The target was the DUF4375 domain-containing protein from Planctopirus hydrillae.

Target sequence: MTFMPSKANEPVTAQDYKRRLDDIDWAHFQTAYGRADDVPAELLRLASSDHCTAMEATHKLWCGLCHQHAYVSSAALPALPFILEVLDSANDELTVEILDILTGFAICSTLGPKGASPNEWERNLRDKLRNELPRFTVLTSHGNEEIAGFAERIVENLNTYVA

Starting minibinder sequence: SMSARELLKLAYSYIYDILYALGPKPEEYSPERKEIHEKAKKALSEIRASILKPSKAKLEEIVKVLKEASEKLAKL

The two are predicted to dock like this:
């Protein structure tokens, strides 16, 4: 048996991503289609090296987490760090789809029901998105017009609708 | 008019909303629900066969079929 030192600052691995997903009790969160039990599987698919698999995952997450930009579901909160990690290495096409999801998170976390305060998880989600403003601001200058366009919508929303 | 990307998003929205509304046990569907299920599956298959990049004209056809199916399902 030989000592094999682990590398300092080693990149996040697929096993680490999956382990962190497994540490969350997704059954306590909601999607547009019920409890969030299927969300970790879609987040794994989002991180897949197979482009078609990742793209399909974005469409399911878009429908389930921010439901056509109509409302945001509580599973968006624990999902956000995983989505952002994939965004960091995404090609342009996948980046557009991820930013579409994040646009939904920003738009739908700004308002609760008329005459009611936002839920704590909605405020927490919005706070976490605002912490990412530098990331979105950089993307507003992107050469891809769809990327820049979604980034601009996110930045404008997060700056305009401060509670 | 909607772009091809916007039509694709709308198609996926109808597909997942339909599949959720139908429920998890296809063997128990009524004939009307089976027909709607087959339309949703056909649309998904056509999108996948195009490597998620169907033409705008094809997506317009798919969205029309899915919209009609969704409206019919809402009345069942």

All structures and effects on binding were computed predictions, not measurements.

The first candidate carried Lys9Phe in the binder's first helix. Lys9 hydrogen-bonded to target His59, lay against Trp62 and formed a salt bridge with Glu97. The predicted effect was strongly negative, and no reliable binding pose emerged. A phenyl ring offers neither charge nor a hydrogen-bond donor, which this site probably required.

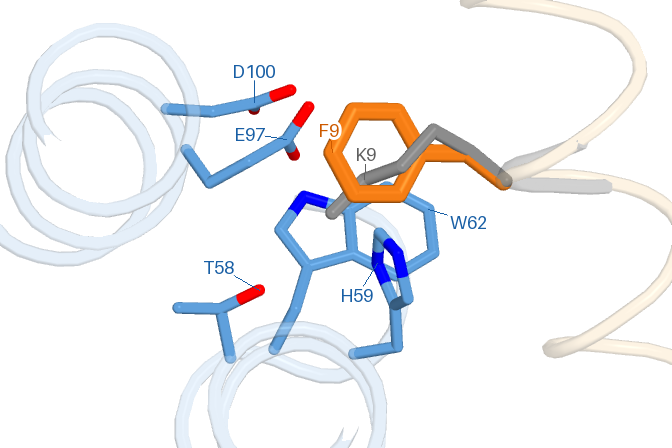
Lys9Phe overlaid on the earlier pose, with the old side chain gray, the new one orange and target residues, including His59, Trp62 and Glu97, blue. In every panel, a dashed line is a polar contact in that particular model; some don't hold up in repeat predictions, and the text doesn't count them.

Tyr20Met replaced a ring farther along that helix that rested on target Tyr33. The candidate scored far below the starting design and could not be placed with confidence. Flexible methionine may have been a poor substitute for ring-to-ring packing.

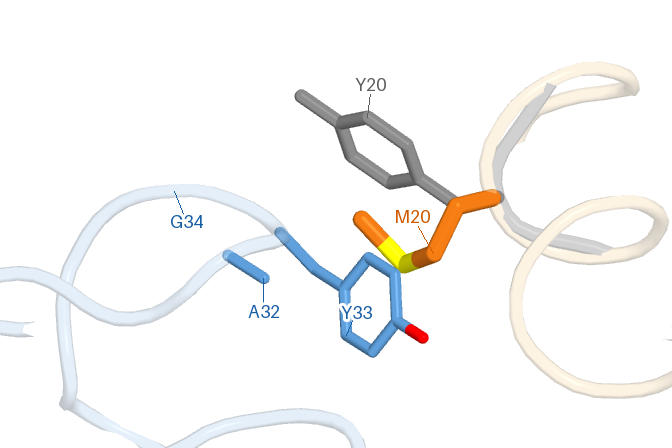
Tyr20Met on the earlier pose, beside target Ala32, Tyr33 and Gly34.

The next candidate combined Tyr20Ala, Tyr29Ala in a loop and Leu66Met in the third helix. Only Tyr20 had steadily touched the target, at Tyr33. The predicted effect was again very negative, with no dependable pose. Losing the Tyr20 ring was a plausible cause, although the other changes could have disturbed the fold.

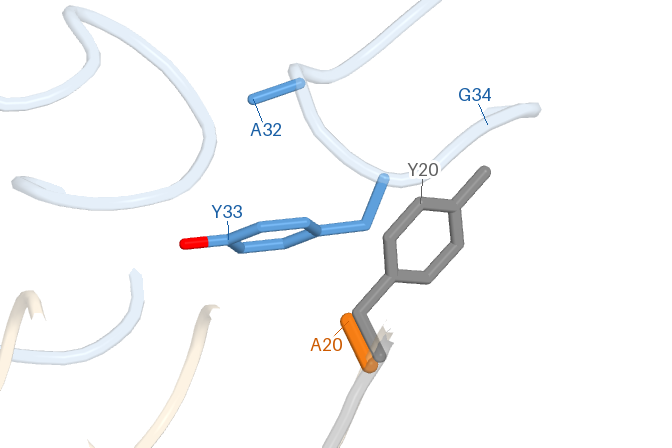
Tyr20Ala on the earlier pose, near target Tyr33.

Arg5Gln altered a first-helix residue that formed salt bridges with target Glu97 and Asp100 and leaned on Val96 and Phe150. It scored far below the start, and its placement was uncertain. Shorter, neutral glutamine presumably could not satisfy the acidic pair.

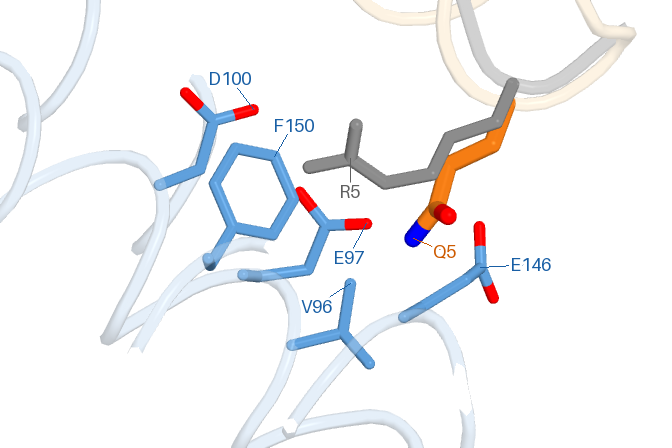
Arg5Gln on the earlier pose, with target Val96, Glu97, Asp100 and Phe150.

Tyr20Trp enlarged the ring that met target Tyr33. A large negative effect was predicted, without a credible pose. Together with the methionine result, this suggested that tyrosine's particular shape or hydroxyl mattered beyond hydrophobicity or aromaticity.

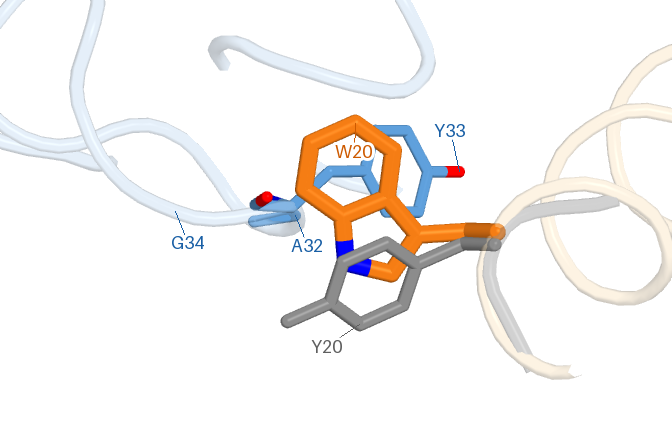
Tyr20Trp on the earlier pose, beside target Tyr33.

Lys9His, Tyr12Asn and Asp17Lys were made together in the first helix. Lys9 had engaged target His59, Trp62 and Glu97, Tyr12 had rested on His59, and Asp17 had hydrogen-bonded to Tyr33. The candidate scored far below the start and lacked a settled pose. Any of these changes could have been responsible.

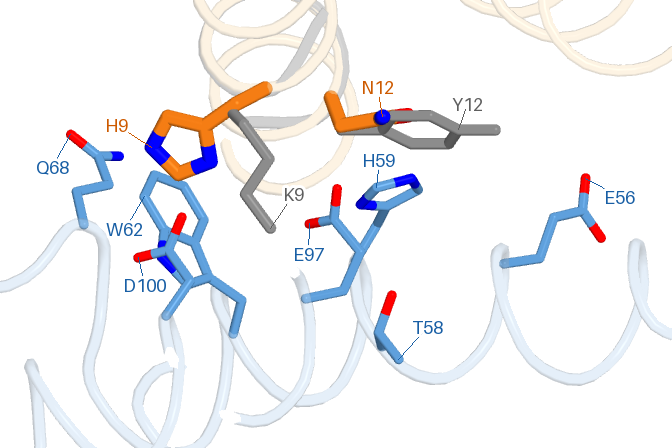
Lys9His and Tyr12Asn on the earlier pose, with target Glu56, His59, Trp62 and Glu97.

Lys9Glu reversed the charge that paired with target Glu97. Its predicted effect was sharply negative. No reliable complex was modelled, probably because the new carboxylate would face the target's acidic Glu97 and Asp100.

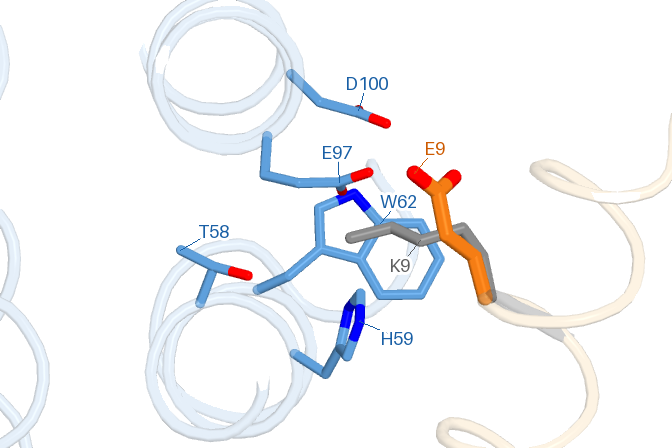
Lys9Glu on the earlier pose, facing target His59, Glu97 and Asp100.

Ser70Asp changed a third-helix residue with no consistent target contact. This candidate scored far above the start and became the working design. Asp70 made no steady contact either, but binder Ile51 now lay against target Cys52. The benefit may have been indirect, as the contacts did not show how it arose.

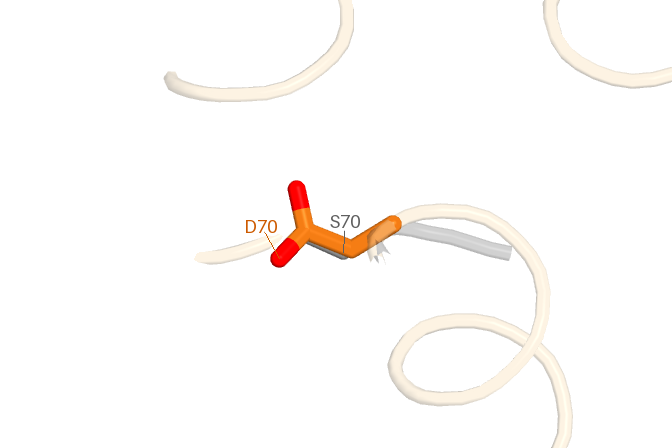
Ser70Asp, with no target residue close enough to be drawn.

Glu28Lys reversed a charge in a binder loop, at a position without lasting target contact. The predicted effect was strongly negative, and the pose became uncertain. The contacts offered no explanation.

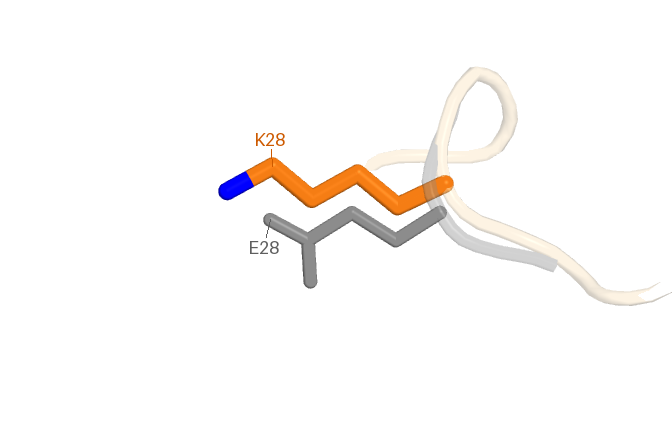
Glu28Lys on the earlier pose, with no target residue nearby.

Another candidate joined Lys9Ile, Asp17Lys and Leu52Gln. Lys9 had contacted target His59, Trp62 and Glu97, Asp17 had bonded to Tyr33, and the binder's loop residue Leu52 had nestled against target Cys52, Met55 and Glu56. It scored far below the working design, with no trustworthy placement. Polar bonds and nonpolar packing were probably both compromised, in unknown proportions.

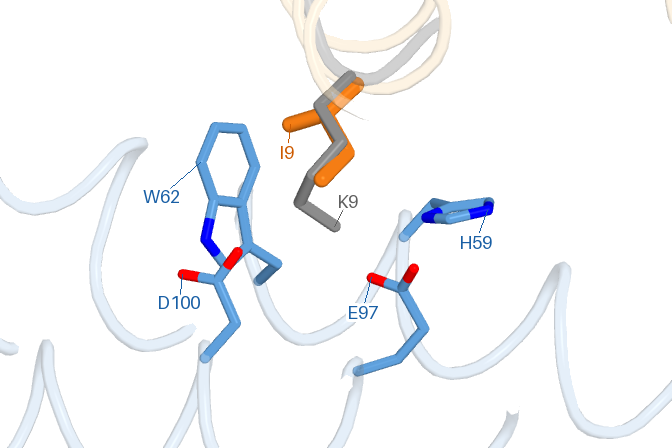
Lys9Ile on the earlier pose, with target His59, Trp62, Glu97 and Asp100.

Lys9Arg kept a positive charge beside target His59, Trp62 and Glu97. The predicted effect was about neutral, and the working design retained lysine. Arg9 preserved those partners, adding a salt bridge to target Asp100 and hydrogen bonds to Thr58 and the Glu97 backbone. Elsewhere, binder Arg5 paired with target Glu146 and binder Asp17 bonded to target Gln68, while binder Ser13 lost its packing there. Positive charge seemed to be the main requirement, since the extra contacts brought no net gain.

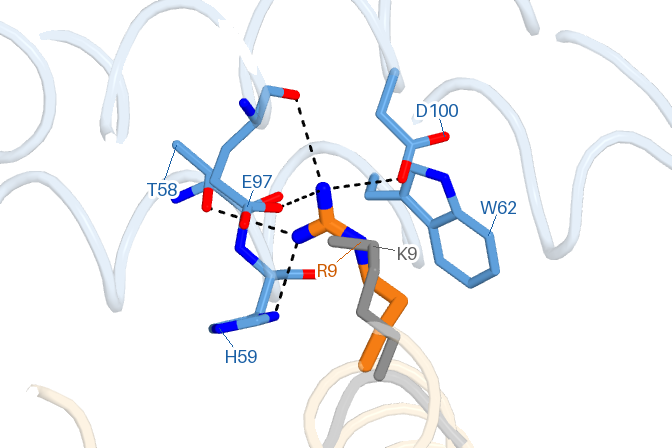
Lys9Arg among target Thr58, His59, Trp62, Glu97 and Asp100.

Tyr12Phe, Leu44Arg and Lys53Arg came next. In the working design, Tyr12 lay against target His59 and Glu56 and hydrogen-bonded to the latter, second-helix Leu44 grazed Glu56, and loop residue Lys53 paired with target Glu93. The combination had a large negative predicted effect and no well-defined pose. Removing the Tyr12 hydroxyl may have contributed, but that change was not isolated.

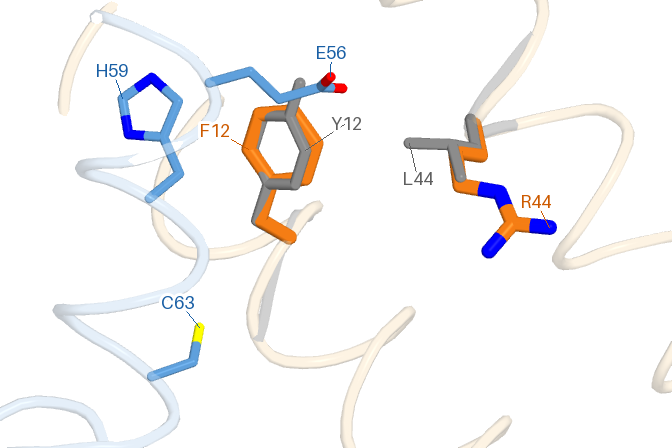
Leu44Arg and Tyr12Phe on the earlier pose, with target Glu56, His59 and Cys63.

Ala21Gly removed a first-helix methyl group that had no regular target contact. The candidate scored far below the working design and was not reliably positioned. Contacts did not account for this, though glycine may have loosened the helix next to binder Tyr20.

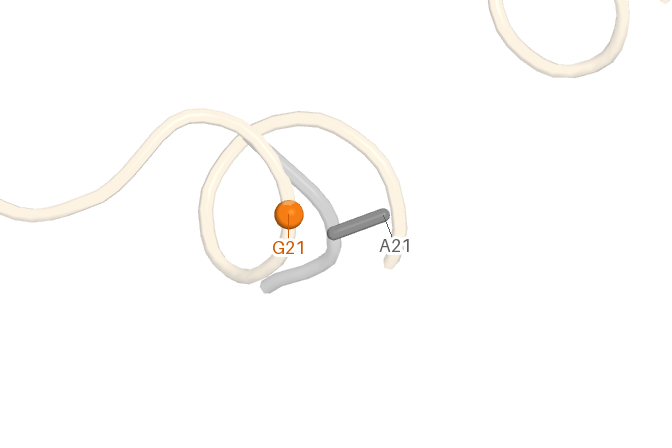
Ala21Gly, with no target residue within drawing distance.

Glu28Lys was then combined with His37Tyr in the second helix and Ile51Gly in a loop. Of the old residues, only Ile51 steadily touched the target, at Cys52. The predicted effect was positive, and all three changes entered the working design. Lys28 and Tyr37 made no stable target contact, Gly51 only brushed Cys52, and binder Leu52 lost its packing against that cysteine. These contacts did not explain the gain, and no single change could be credited. Glu28Lys had been strongly unfavorable alone, so its effect apparently depended on context.

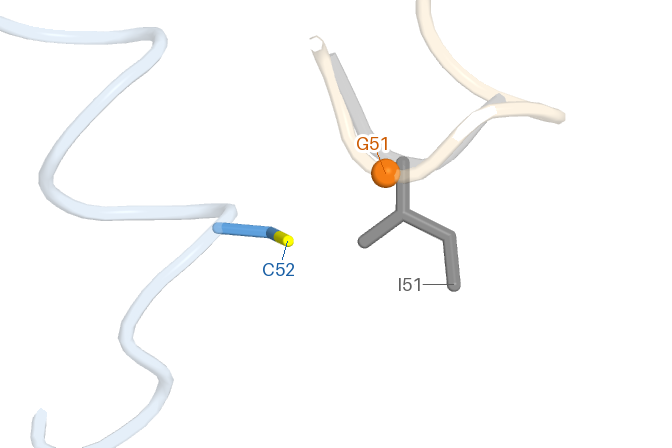
Ile51Gly beside target Cys52.

Tyr12Asn, now alone, shortened the residue that bonded to target Glu56 and rested on His59. It scored far below the working design, leaving the binding mode unresolved. Asparagine can form hydrogen bonds but probably lacked the reach and packing surface of tyrosine.

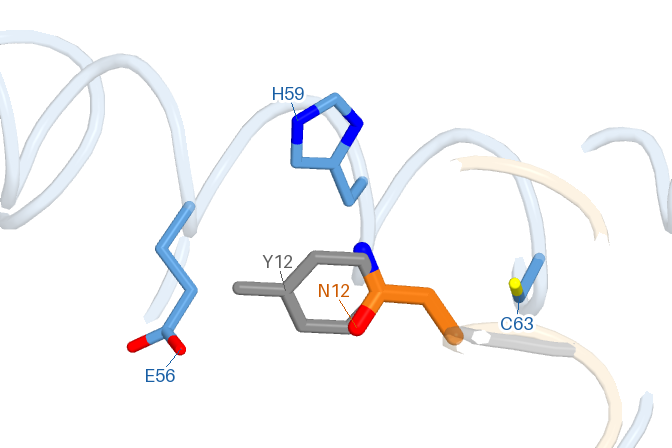
Tyr12Asn on the earlier pose, near target Glu56, His59 and Cys63.

Lys9Arg was next joined by Tyr20Asp and Leu52Gly. Lys9 had held target His59, Trp62 and Glu97, Tyr20 had met Tyr33, and Leu52 had covered Met55 and Glu56. The predicted effect was negative. Arg9 formed its wider network again and Asp20 still touched target Tyr33, but Gly52 had no steady partner and binder Arg48 lost its packing against target Glu56. Because Lys9Arg had earlier been neutral, the other two changes were the likelier causes.

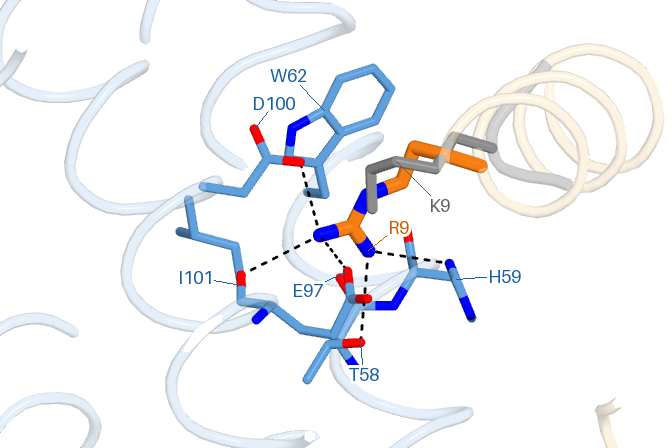
Lys9Arg with target Thr58, His59, Trp62, Glu97, Asp100 and Ile101.

A further candidate carried Lys9Arg, Asp17Leu and Arg48Tyr. Lys9 had its usual partners, Asp17 bonded to target Tyr33, and second-helix Arg48 formed a salt bridge with target Glu56 while lying near the like charge of target Arg45. This set scored far below the working design. Arg9 repeated its network and binder Leu52 regained target Cys52, but Leu17 only skimmed target Tyr33, His67 and Gln68, and Tyr48 scarcely reached Glu56. The lost hydrogen bond and salt bridge probably outweighed any relief of repulsion.

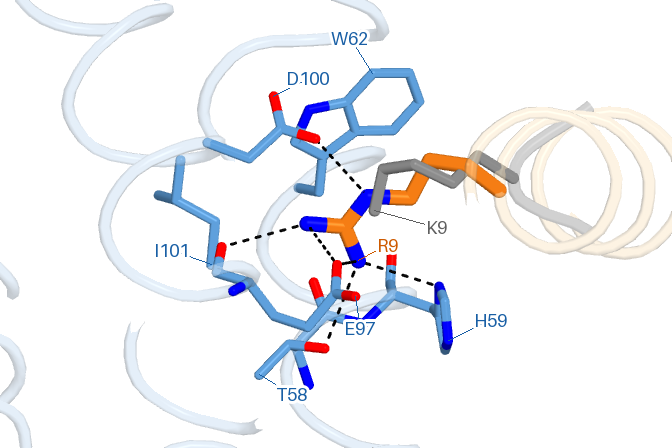
Lys9Arg beside target His59, Trp62, Glu97 and Asp100.

Tyr12Glu put an acid in place of the ring that contacted target Glu56 and His59. The predicted effect was very negative, and no convincing pose was found. As with asparagine, ring packing was presumably lost, here perhaps compounded by repulsion from Glu56.

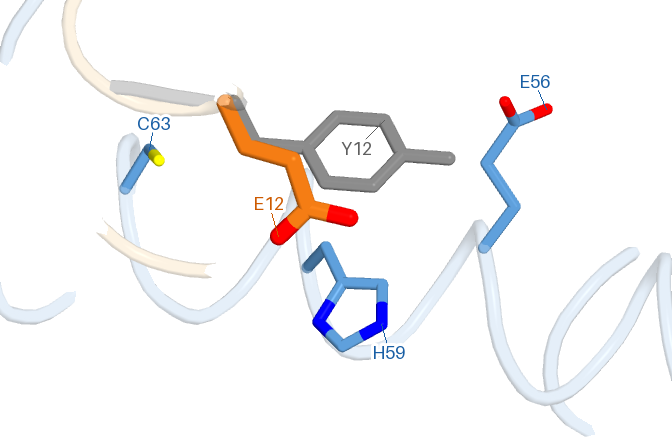
Tyr12Glu on the earlier pose, with target Glu56, His59 and Cys63.

Asp17Glu lengthened the side chain that hydrogen-bonded to target Tyr33. The candidate scored below the working design. Glu17 lost the bond and made only glancing contact with target Tyr33 and His67, suggesting that the carboxylate's position mattered and charge alone was insufficient.

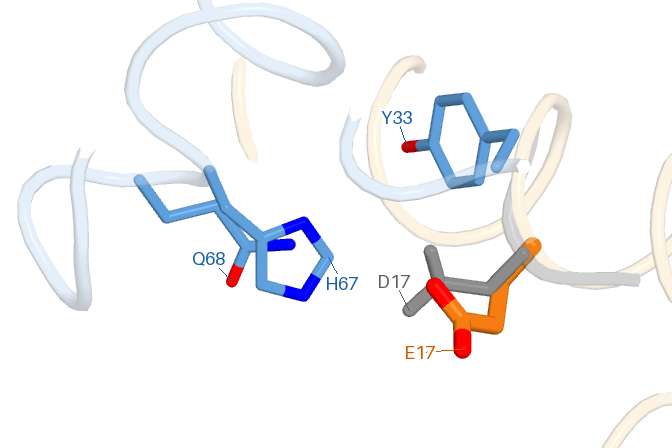
Asp17Glu near target Tyr33, His67 and Gln68.

The best design overall carried Glu28Lys, His37Tyr, Ile51Gly and Ser70Asp. It scored far above the start, and its interface was predicted with confidence.

Final sequence: SMSARELLKLAYSYIYDILYALGPKPEKYSPERKEIYEKAKKALSEIRASGLKPSKAKLEEIVKVLKEADEKLAKL

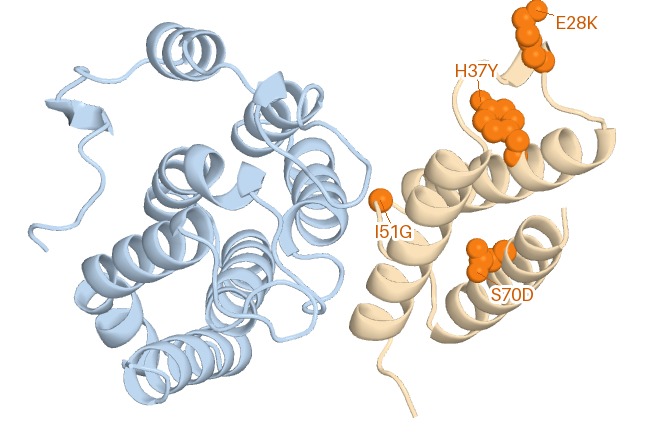
The final complex, with the target pale blue, the binder pale orange and side chains that differ from the start as orange spheres.

The predictions favored an interface carried by the binder's first helix, whose residues were untouched by the retained changes. They favored positive charge at Arg5, facing target Glu97 and Asp100, and lysine or arginine at position 9, beside His59, Trp62 and Glu97. Tyrosine was preferred at position 12, against target Glu56 and His59, while target Tyr33 was best served by a short aspartate at 17 and tyrosine at 20. Binder Ser13 bonded to target Gln68, and binder Tyr16 lay against target Tyr33, Lys60 and Cys63, but neither was varied.

Beyond that helix, the models supported keeping Arg48 for target Glu56, nonpolar Leu52 for Met55 and Glu56, and Lys53 for Glu93, although these were altered only in combinations. The predictions argued against removing the charge at binder position 5 or 9, replacing Tyr12 or Tyr20, lengthening Asp17, or putting glycine at helical position 21.